Biochemist: Which surface of the target, a NUDIX domain-containing protein from Halorarius, does this minibinder cover?

The target sequence is MAEATDPETVVERSRDHTERLLDEALDPFPHATTLDPLVIDPPRYFDDSFPDSADEQFDRWAGIGGANVFDVRDGEPKMLAVKPGYKQRWTGPGGDLERADRPEGAPRSDRATTGGSREWESLAETARREVREETNYEVELTGVFYAREVHIDYGPPAPVRIPMVVYTARPVEGRLAVPWNRVPSGEPEIEDARWFAADDLPENLQDRERIRACLEEME

The starting binder is DDIVQRIKIRLELADDDDDDDDDDDRTVKVTVEYIDSNGNTKTEDFDFDLSDNTLPEIFSQVLKYIYNI

The two are predicted to dock like this:
């Protein structure tokens, strides 16, 4: 039946989703920094902009994972950043949480219907996957740069939640390469990627001063 | 060293000034508004064609941008 789920159920499922994923993300890293939630006031273009189901919310946006990658290169601490297209700042690699792949050899369609595997990748898997996809590095996660909830205020009864985590990481394999991927308009998804020393950080780098502090601690 | 705490998103449907009421010509202007780390109000505008995007797709694209703030 394709009927809408009541909003209270959507809120509950988004809370459970977010708490489970963040608990998993933070478990290996004691003393992780957790920030206050990011509140989003979404547009009101119809009376019922609230998602019809938790699955609809998760199709829109289910979570965010990324990593600030640090390494000593040419004798100097550096951070790996990407420049996404169109109006976006330099930032550590990152992107959307995706549904989990089934174990190797299993059909994808069985994964979604059987429930025998995990429904969602971990935020750690998101972070490693996004670094690989955007920069061609395999990384080891070393800590949590920050974590927060995103609270999307569609109106009563309560905000819908998704998780957000940025890890710290180091490279273990690979060489810098920018992917060929394009958005539908034909522009590159990632325009550039570079290692930056503390005194070379771009002026528009997301979290610039906190990243500089990390680099200075490595000196 | 303030972190962005709140982001407001607005949508506006824009009509052409032409006599033609073709729905395929309509655009959506999305405005993202937040208070930056210095306490200044910042506004970013995006234009999308409804011939290329549904409203849910537009919202999803804007949400992806927001984590970059």

Structural biologist: It covers an exposed strand, target L38 to D41, and nearby loops bearing P42, P43, Y45, F46, W61 and Y86 to R89. The binder's first strand pairs with that strand, while its helix and tail lie against the loops. All structures here are computed, and so is every verdict on whether binding rises, falls or holds. Each variant is compared with its parent, the best design so far.

Biochemist: What do L55I and F59L do in the binder's helix?

Structural biologist: L55 rests on target Y45 and F46, and F59 on target P43. The pair is expected to reduce affinity sharply, and no reliable complex emerges. Both replacements are hydrophobic, so shape may matter here.

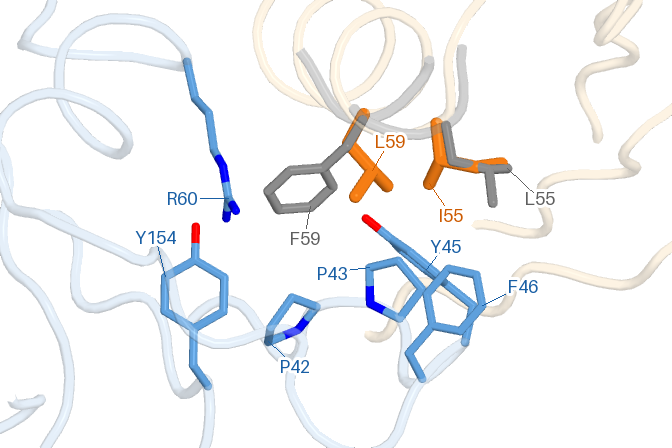
F59L and L55I overlaid on the parent's pose near target P43, Y45 and F46, with old side chains gray, new ones orange and target residues blue. In every panel, a dashed line is a polar contact in that particular model; the text follows the consensus of the predictions, so the two can differ.

Biochemist: And I3V with I9V?

Structural biologist: I3 touches target L35 and R148; I9 touches target I40, P42 and P43 and pairs with D41. Predicted affinity is essentially unchanged, so the parent stays. The valines lose R148 and I40 but keep the rest, suggesting those two contacts are dispensable.

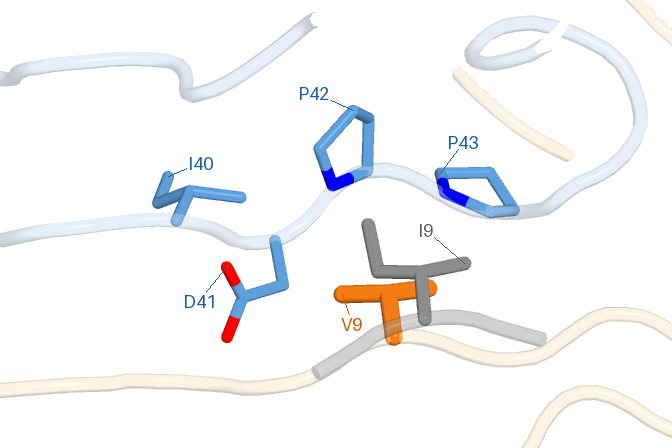
I9V beside target I40, D41, P42 and P43.

Biochemist: What about Q5N and I7S?

Structural biologist: Both positions form backbone hydrogen bonds with target V39, and I7 also pairs with target D41 and covers L38. This variant comes out far behind in the prediction, without a dependable binding mode. Asparagine and serine favor strands less, and serine offers L38 little hydrophobic surface.

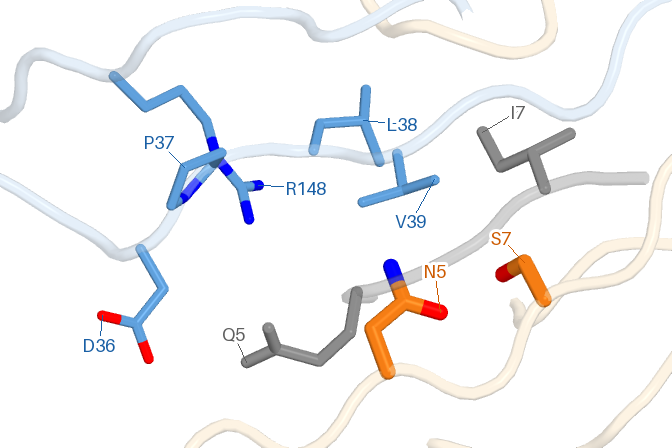
Q5N and I7S on the parent's pose, near target L38, V39 and R148.

Biochemist: How do P56N and Y65K fare?

Structural biologist: P56 has no lasting contact, and Y65 leans on target K87. Together the substitutions are expected to enhance affinity, and both carry forward. N56 grazes target F46, K65 lies against target Y86, and binder F59 gains F46 too. Removing proline may relax the helix, though neither substitution is isolated.

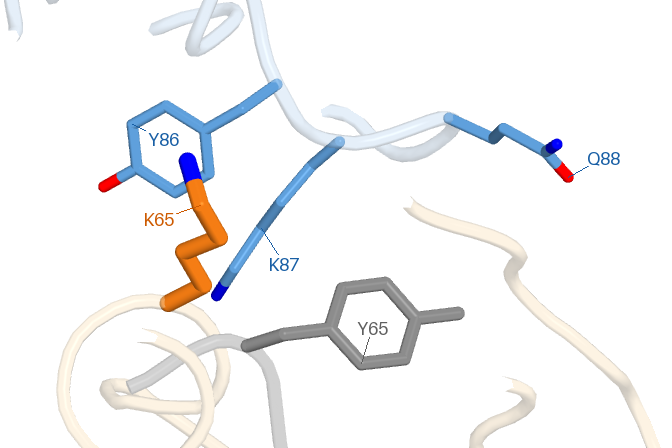
Y65K beside target Y86, K87 and Q88.

Biochemist: What happens with Q5I and T43I?

Structural biologist: Q5 pairs with target V39, while T43 only brushes target Q88. The variant falls far behind in the prediction and cannot be placed with confidence. Isoleucine usually suits strands, and the contacts leave this unexplained.

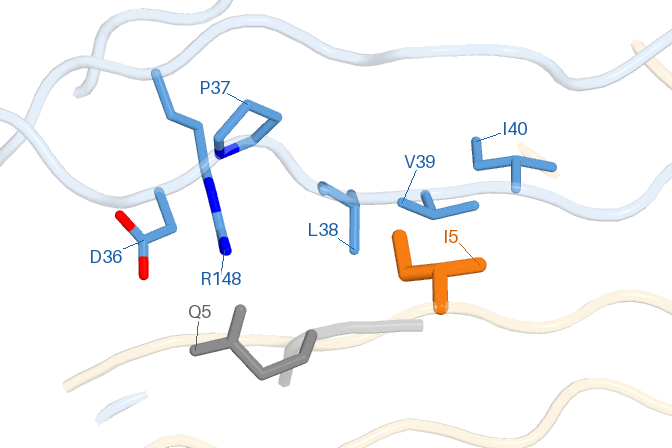
Q5I on the parent's pose, near target L38, V39 and R148.

Biochemist: Suppose we combine I7A, L55R and K65Y?

Structural biologist: The old residues touch target L38, F46 and Y86, respectively. A large reduction in affinity is expected. A7 keeps its backbone bonds but loses L38, R55 still reaches F46, and Y65 merely skims target K87 and Q88. Lost side-chain packing is a plausible cause, since the strand pairing survives.

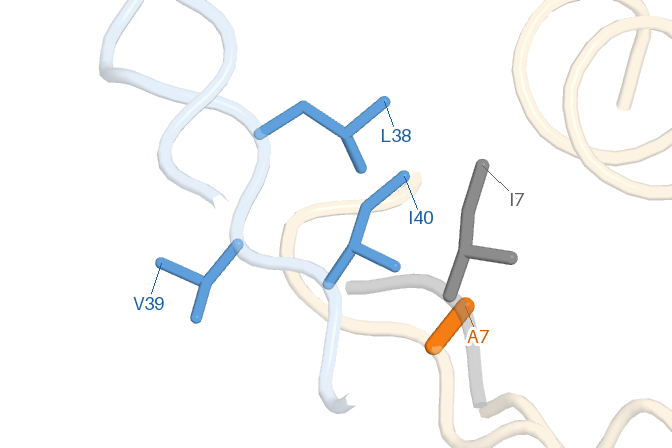
I7A beside target L38, V39 and I40.

Biochemist: What of R10M with E44G?

Structural biologist: R10 grazes target P43; E44 lies against target Q88 and hydrogen-bonds to its backbone. In the prediction this comes out well behind, with no trustworthy complex. Glycine cannot make that side-chain bond and may loosen the binder's sheet.

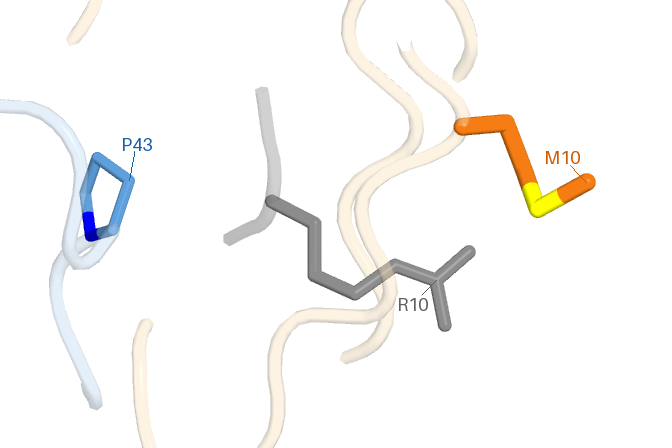
R10M on the parent's pose, beside target P43.

Biochemist: And D2N with F59Y?

Structural biologist: D2 has no regular partner, whereas F59 nestles among target P42, P43, F46 and Y154. The pair is expected to reduce affinity greatly, and its placement is uncertain. That largely nonpolar site may not accommodate a hydroxyl, although D2N could contribute.

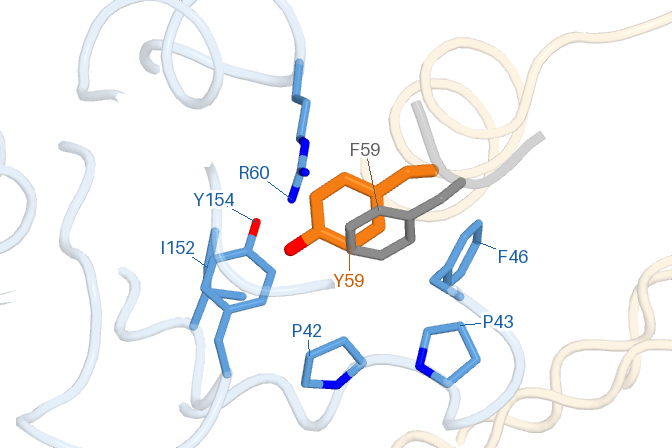
F59Y on the parent's pose, among target P42, P43, F46 and Y154.

Biochemist: Where do L11D and E44L lead?

Structural biologist: L11 contacts target P43, Y45 and F46, and E44 holds target Q88. The variant comes out behind in the prediction. The binder shifts, D11 retains only Y45, L44 loses its partner, and binder F59 leaves P43 and F46. A carboxylate probably suits this ring-rich patch poorly, and new contacts from binder D1 apparently fail to compensate.

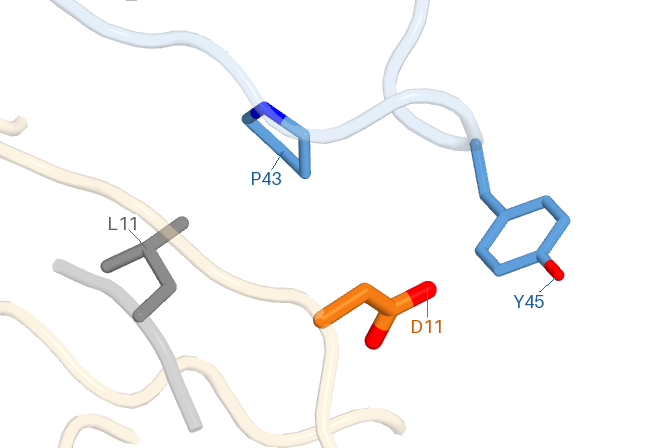
L11D near target P43 and Y45, with the old binder overlaid on the new pose.

Biochemist: What about V4W and D45Y?

Structural biologist: The backbone of V4 hydrogen-bonds to target R148; binder D45 has no persistent contact in this parent. Affinity is expected to drop steeply, and no convincing complex forms. Tryptophan may be too bulky, but the contacts don't establish that.

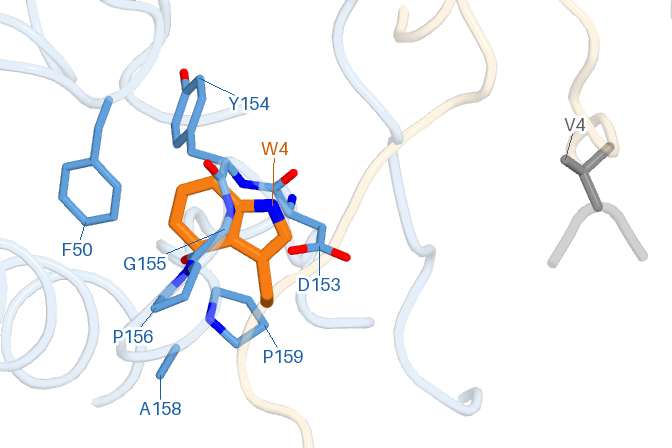
V4W on the parent's pose, with target F50, Y154 and P156.

Biochemist: And L63M, Y67N and I69L?

Structural biologist: L63 touches target W61. Y67 lies against target I64, Y86, G94 and G95, and I69's backbone bonds to target Q206. The trio lands far behind in the prediction, with its position unresolved. Losing the broadly engaged tyrosine ring seems the likeliest cause.

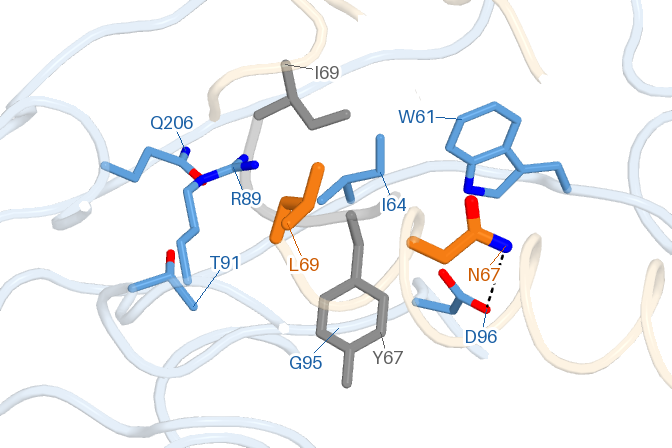
Y67N and I69L with target I64, G95 and Q206.

Biochemist: How about R6N with L55T?

Structural biologist: R6 lies over target V39 and forms a salt bridge with D41; L55 touches target F46. This is expected to reduce affinity substantially, and the binder finds no assured placement. Asparagine cannot supply the charge and threonine offers less nonpolar surface, so either could be responsible.

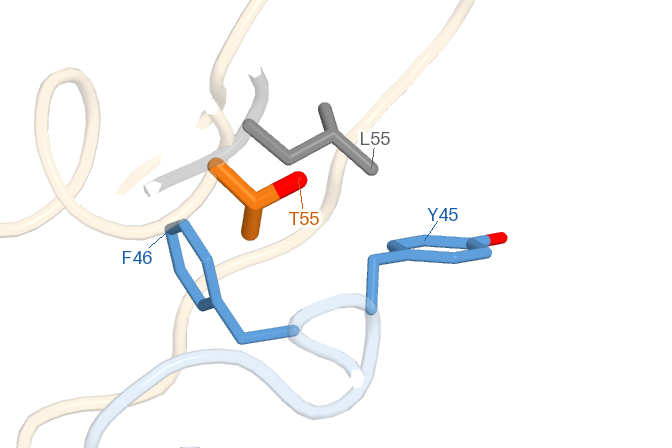
L55T on the parent's pose, beside target Y45 and F46.

Biochemist: What do L11F, F48Y and I69G do?

Structural biologist: L11 touches target P43, Y45 and F46, F48 has no settled contact, and I69 bonds to target Q206 through its backbone. This variant comes out ahead in the prediction and becomes the parent. F11 meets P43 and Y45, neither Y48 nor G69 holds a contact, and binder L63 gains target I40. An aromatic ring may suit the proline and tyrosine, but the credit cannot be divided.

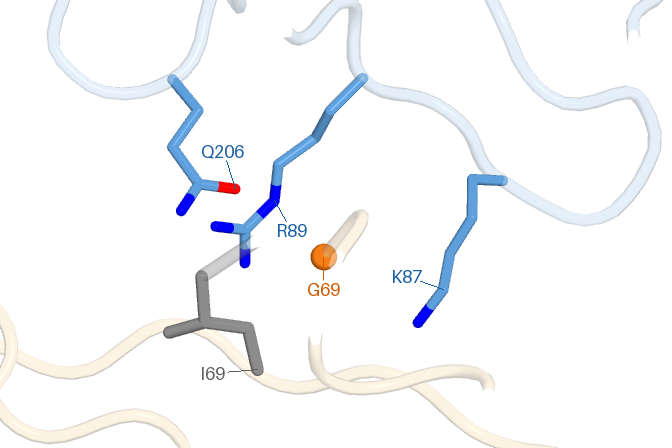
I69G near target K87, R89 and Q206, with the old binder overlaid on the new pose.

Biochemist: What about K8E, K42R and K64Y?

Structural biologist: K8 rests against target D41, K42 has no consistent partner, and K64 lightly touches target D59, R60, Y86 and D96. A major reduction in affinity is expected. The binder shifts, E8 sits near target D41, R42 approaches target R89, and Y64 is disengaged. The two like-charge pairings probably repel.

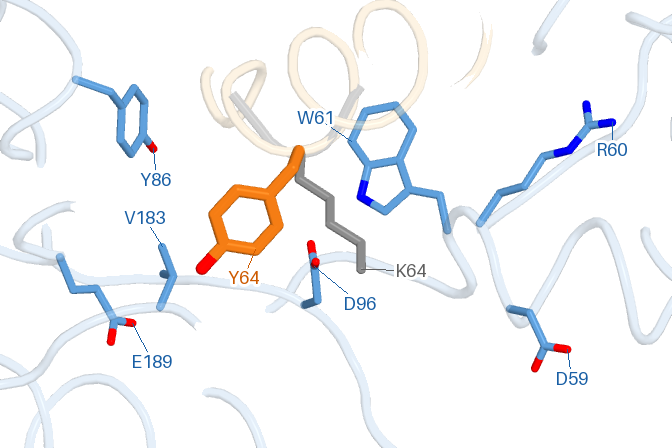
K64Y with target D59, R60, Y86 and D96.

Biochemist: And F59V with K65M?

Structural biologist: F59 contacts target P42, P43 and Y154; K65 lies on target Y86, with a backbone bond to K87. The prediction puts this far behind and offers no credible complex. Valine probably cannot fill the ring's space, though losing lysine may also matter.

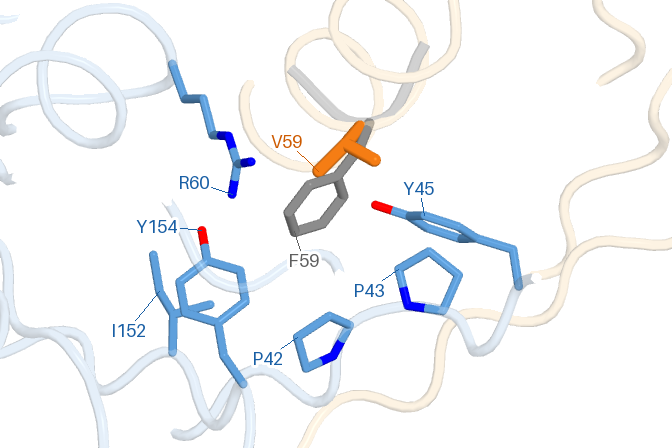
F59V on the parent's pose, among target P42, P43 and Y154.

Biochemist: How do L55A and K64Q compare?

Structural biologist: L55 now touches target Y45, and K64 skims the surface around target D59 and D96. They are expected to reduce affinity heavily, leaving the binding mode in doubt. Alanine has little reach, while glutamine removes a positive charge near two aspartates; both could be costly.

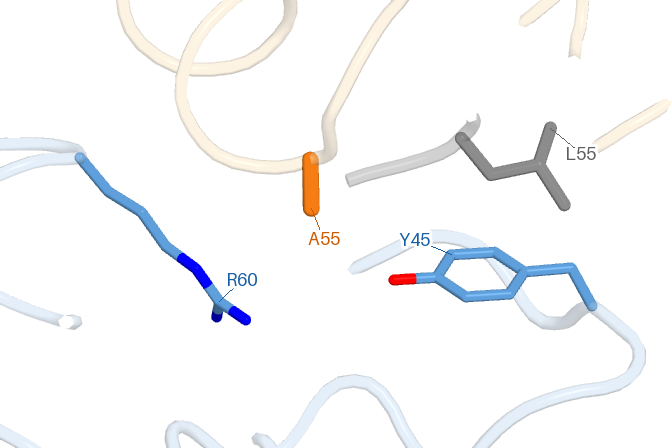
L55A on the parent's pose, with target Y45 and R60.

Biochemist: What happens with V4I and K42L?

Structural biologist: V4 has its backbone bond to target R148, and K42 lacks a stable partner. The pair is expected to enhance affinity, and both join the parent. I4 keeps the bond and L42 settles against target R89, while binder I7 gains target I40 and binder E44 engages target Q88. Leucine may suit the arginine's hydrocarbon stem better than another positive charge does, though V4I could also help.

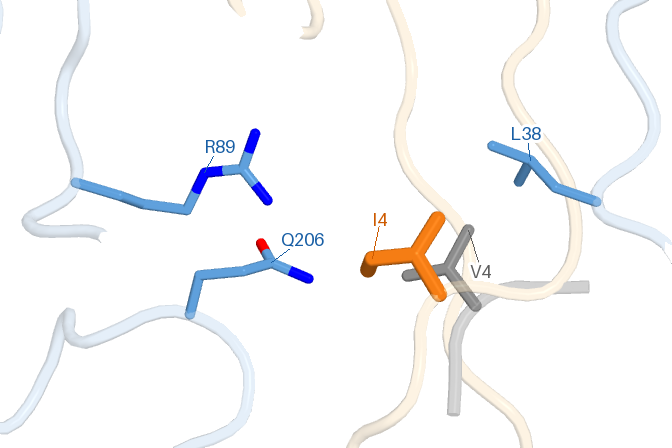
V4I with target L38, R89 and Q206.

Biochemist: And I3Y, Q5Y and I66L?

Structural biologist: I3 touches target L35, Y146 and R210. Q5 pairs with target V39 and hydrogen-bonds to R148; I66 touches target W61 and bonds to K87. The variant comes out about level in the prediction, so the parent stands. Y3 keeps only L35, Y5 the V39 pairing and L66 only W61, suggesting the lost contacts are secondary.

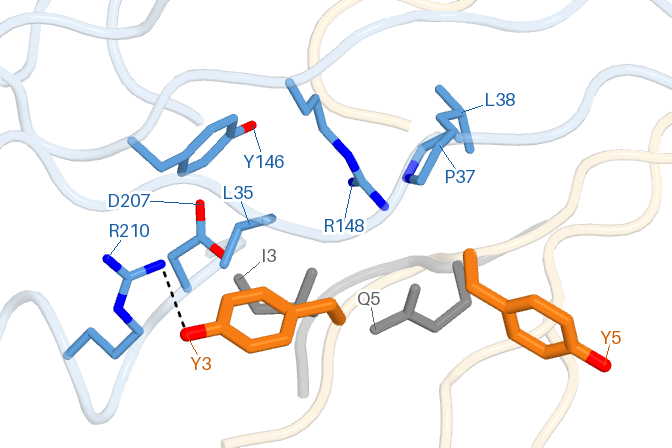
I3Y and Q5Y near target L35, Y146, R148 and R210.

Biochemist: Which design is best overall?

Structural biologist: The one carrying V4I, L11F, K42L, F48Y, P56N, Y65K and I69G. It comes out far ahead of the start in the prediction, with a confidently modelled interface.

Its sequence is DDIIQRIKIRFELADDDDDDDDDDDRTVKVTVEYIDSNGNTLTEDFDYDLSDNTLNEIFSQVLKKIYNG

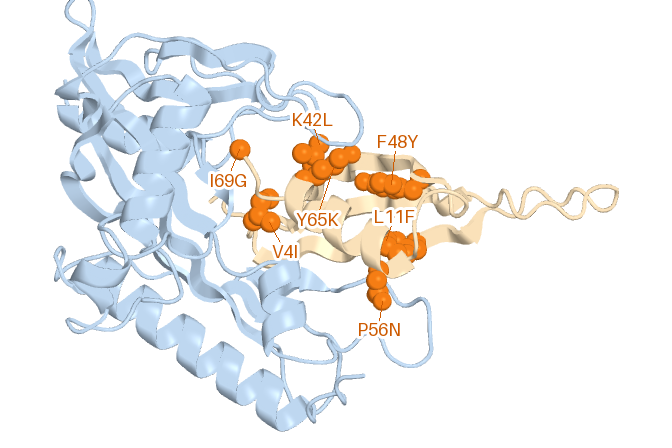
The final complex, with the target pale blue, the binder pale orange and side chains that differ from the start as orange spheres.

Biochemist: So what does this target want from a binder?

Structural biologist: The predictions favor a strand paired with target V39 and D41, with binder I7 covering target L38 and I40, and R6 forming a salt bridge to D41. They favor hydrophobic cover for the target's P42 to F46 loop, from binder F11, L55 and F59. Every variant altering 55 or 59 falls far behind, though always with other substitutions present.

Further along, the favored design places binder L63 and I66 against target W61, and Y67 against target L38, I64 and M164. Binder E44 meets target K87 and Q88, K64 pairs with target D96, K65 lies on target Y86, and uncharged L42 faces target R89. Binder positions 3, 9 and 66 tolerate the hydrophobic alternatives tried.

The predictions argue against small residues at binder positions 7, 55, 59 and 67, an acid at 11, and like charges facing target D41 or R89.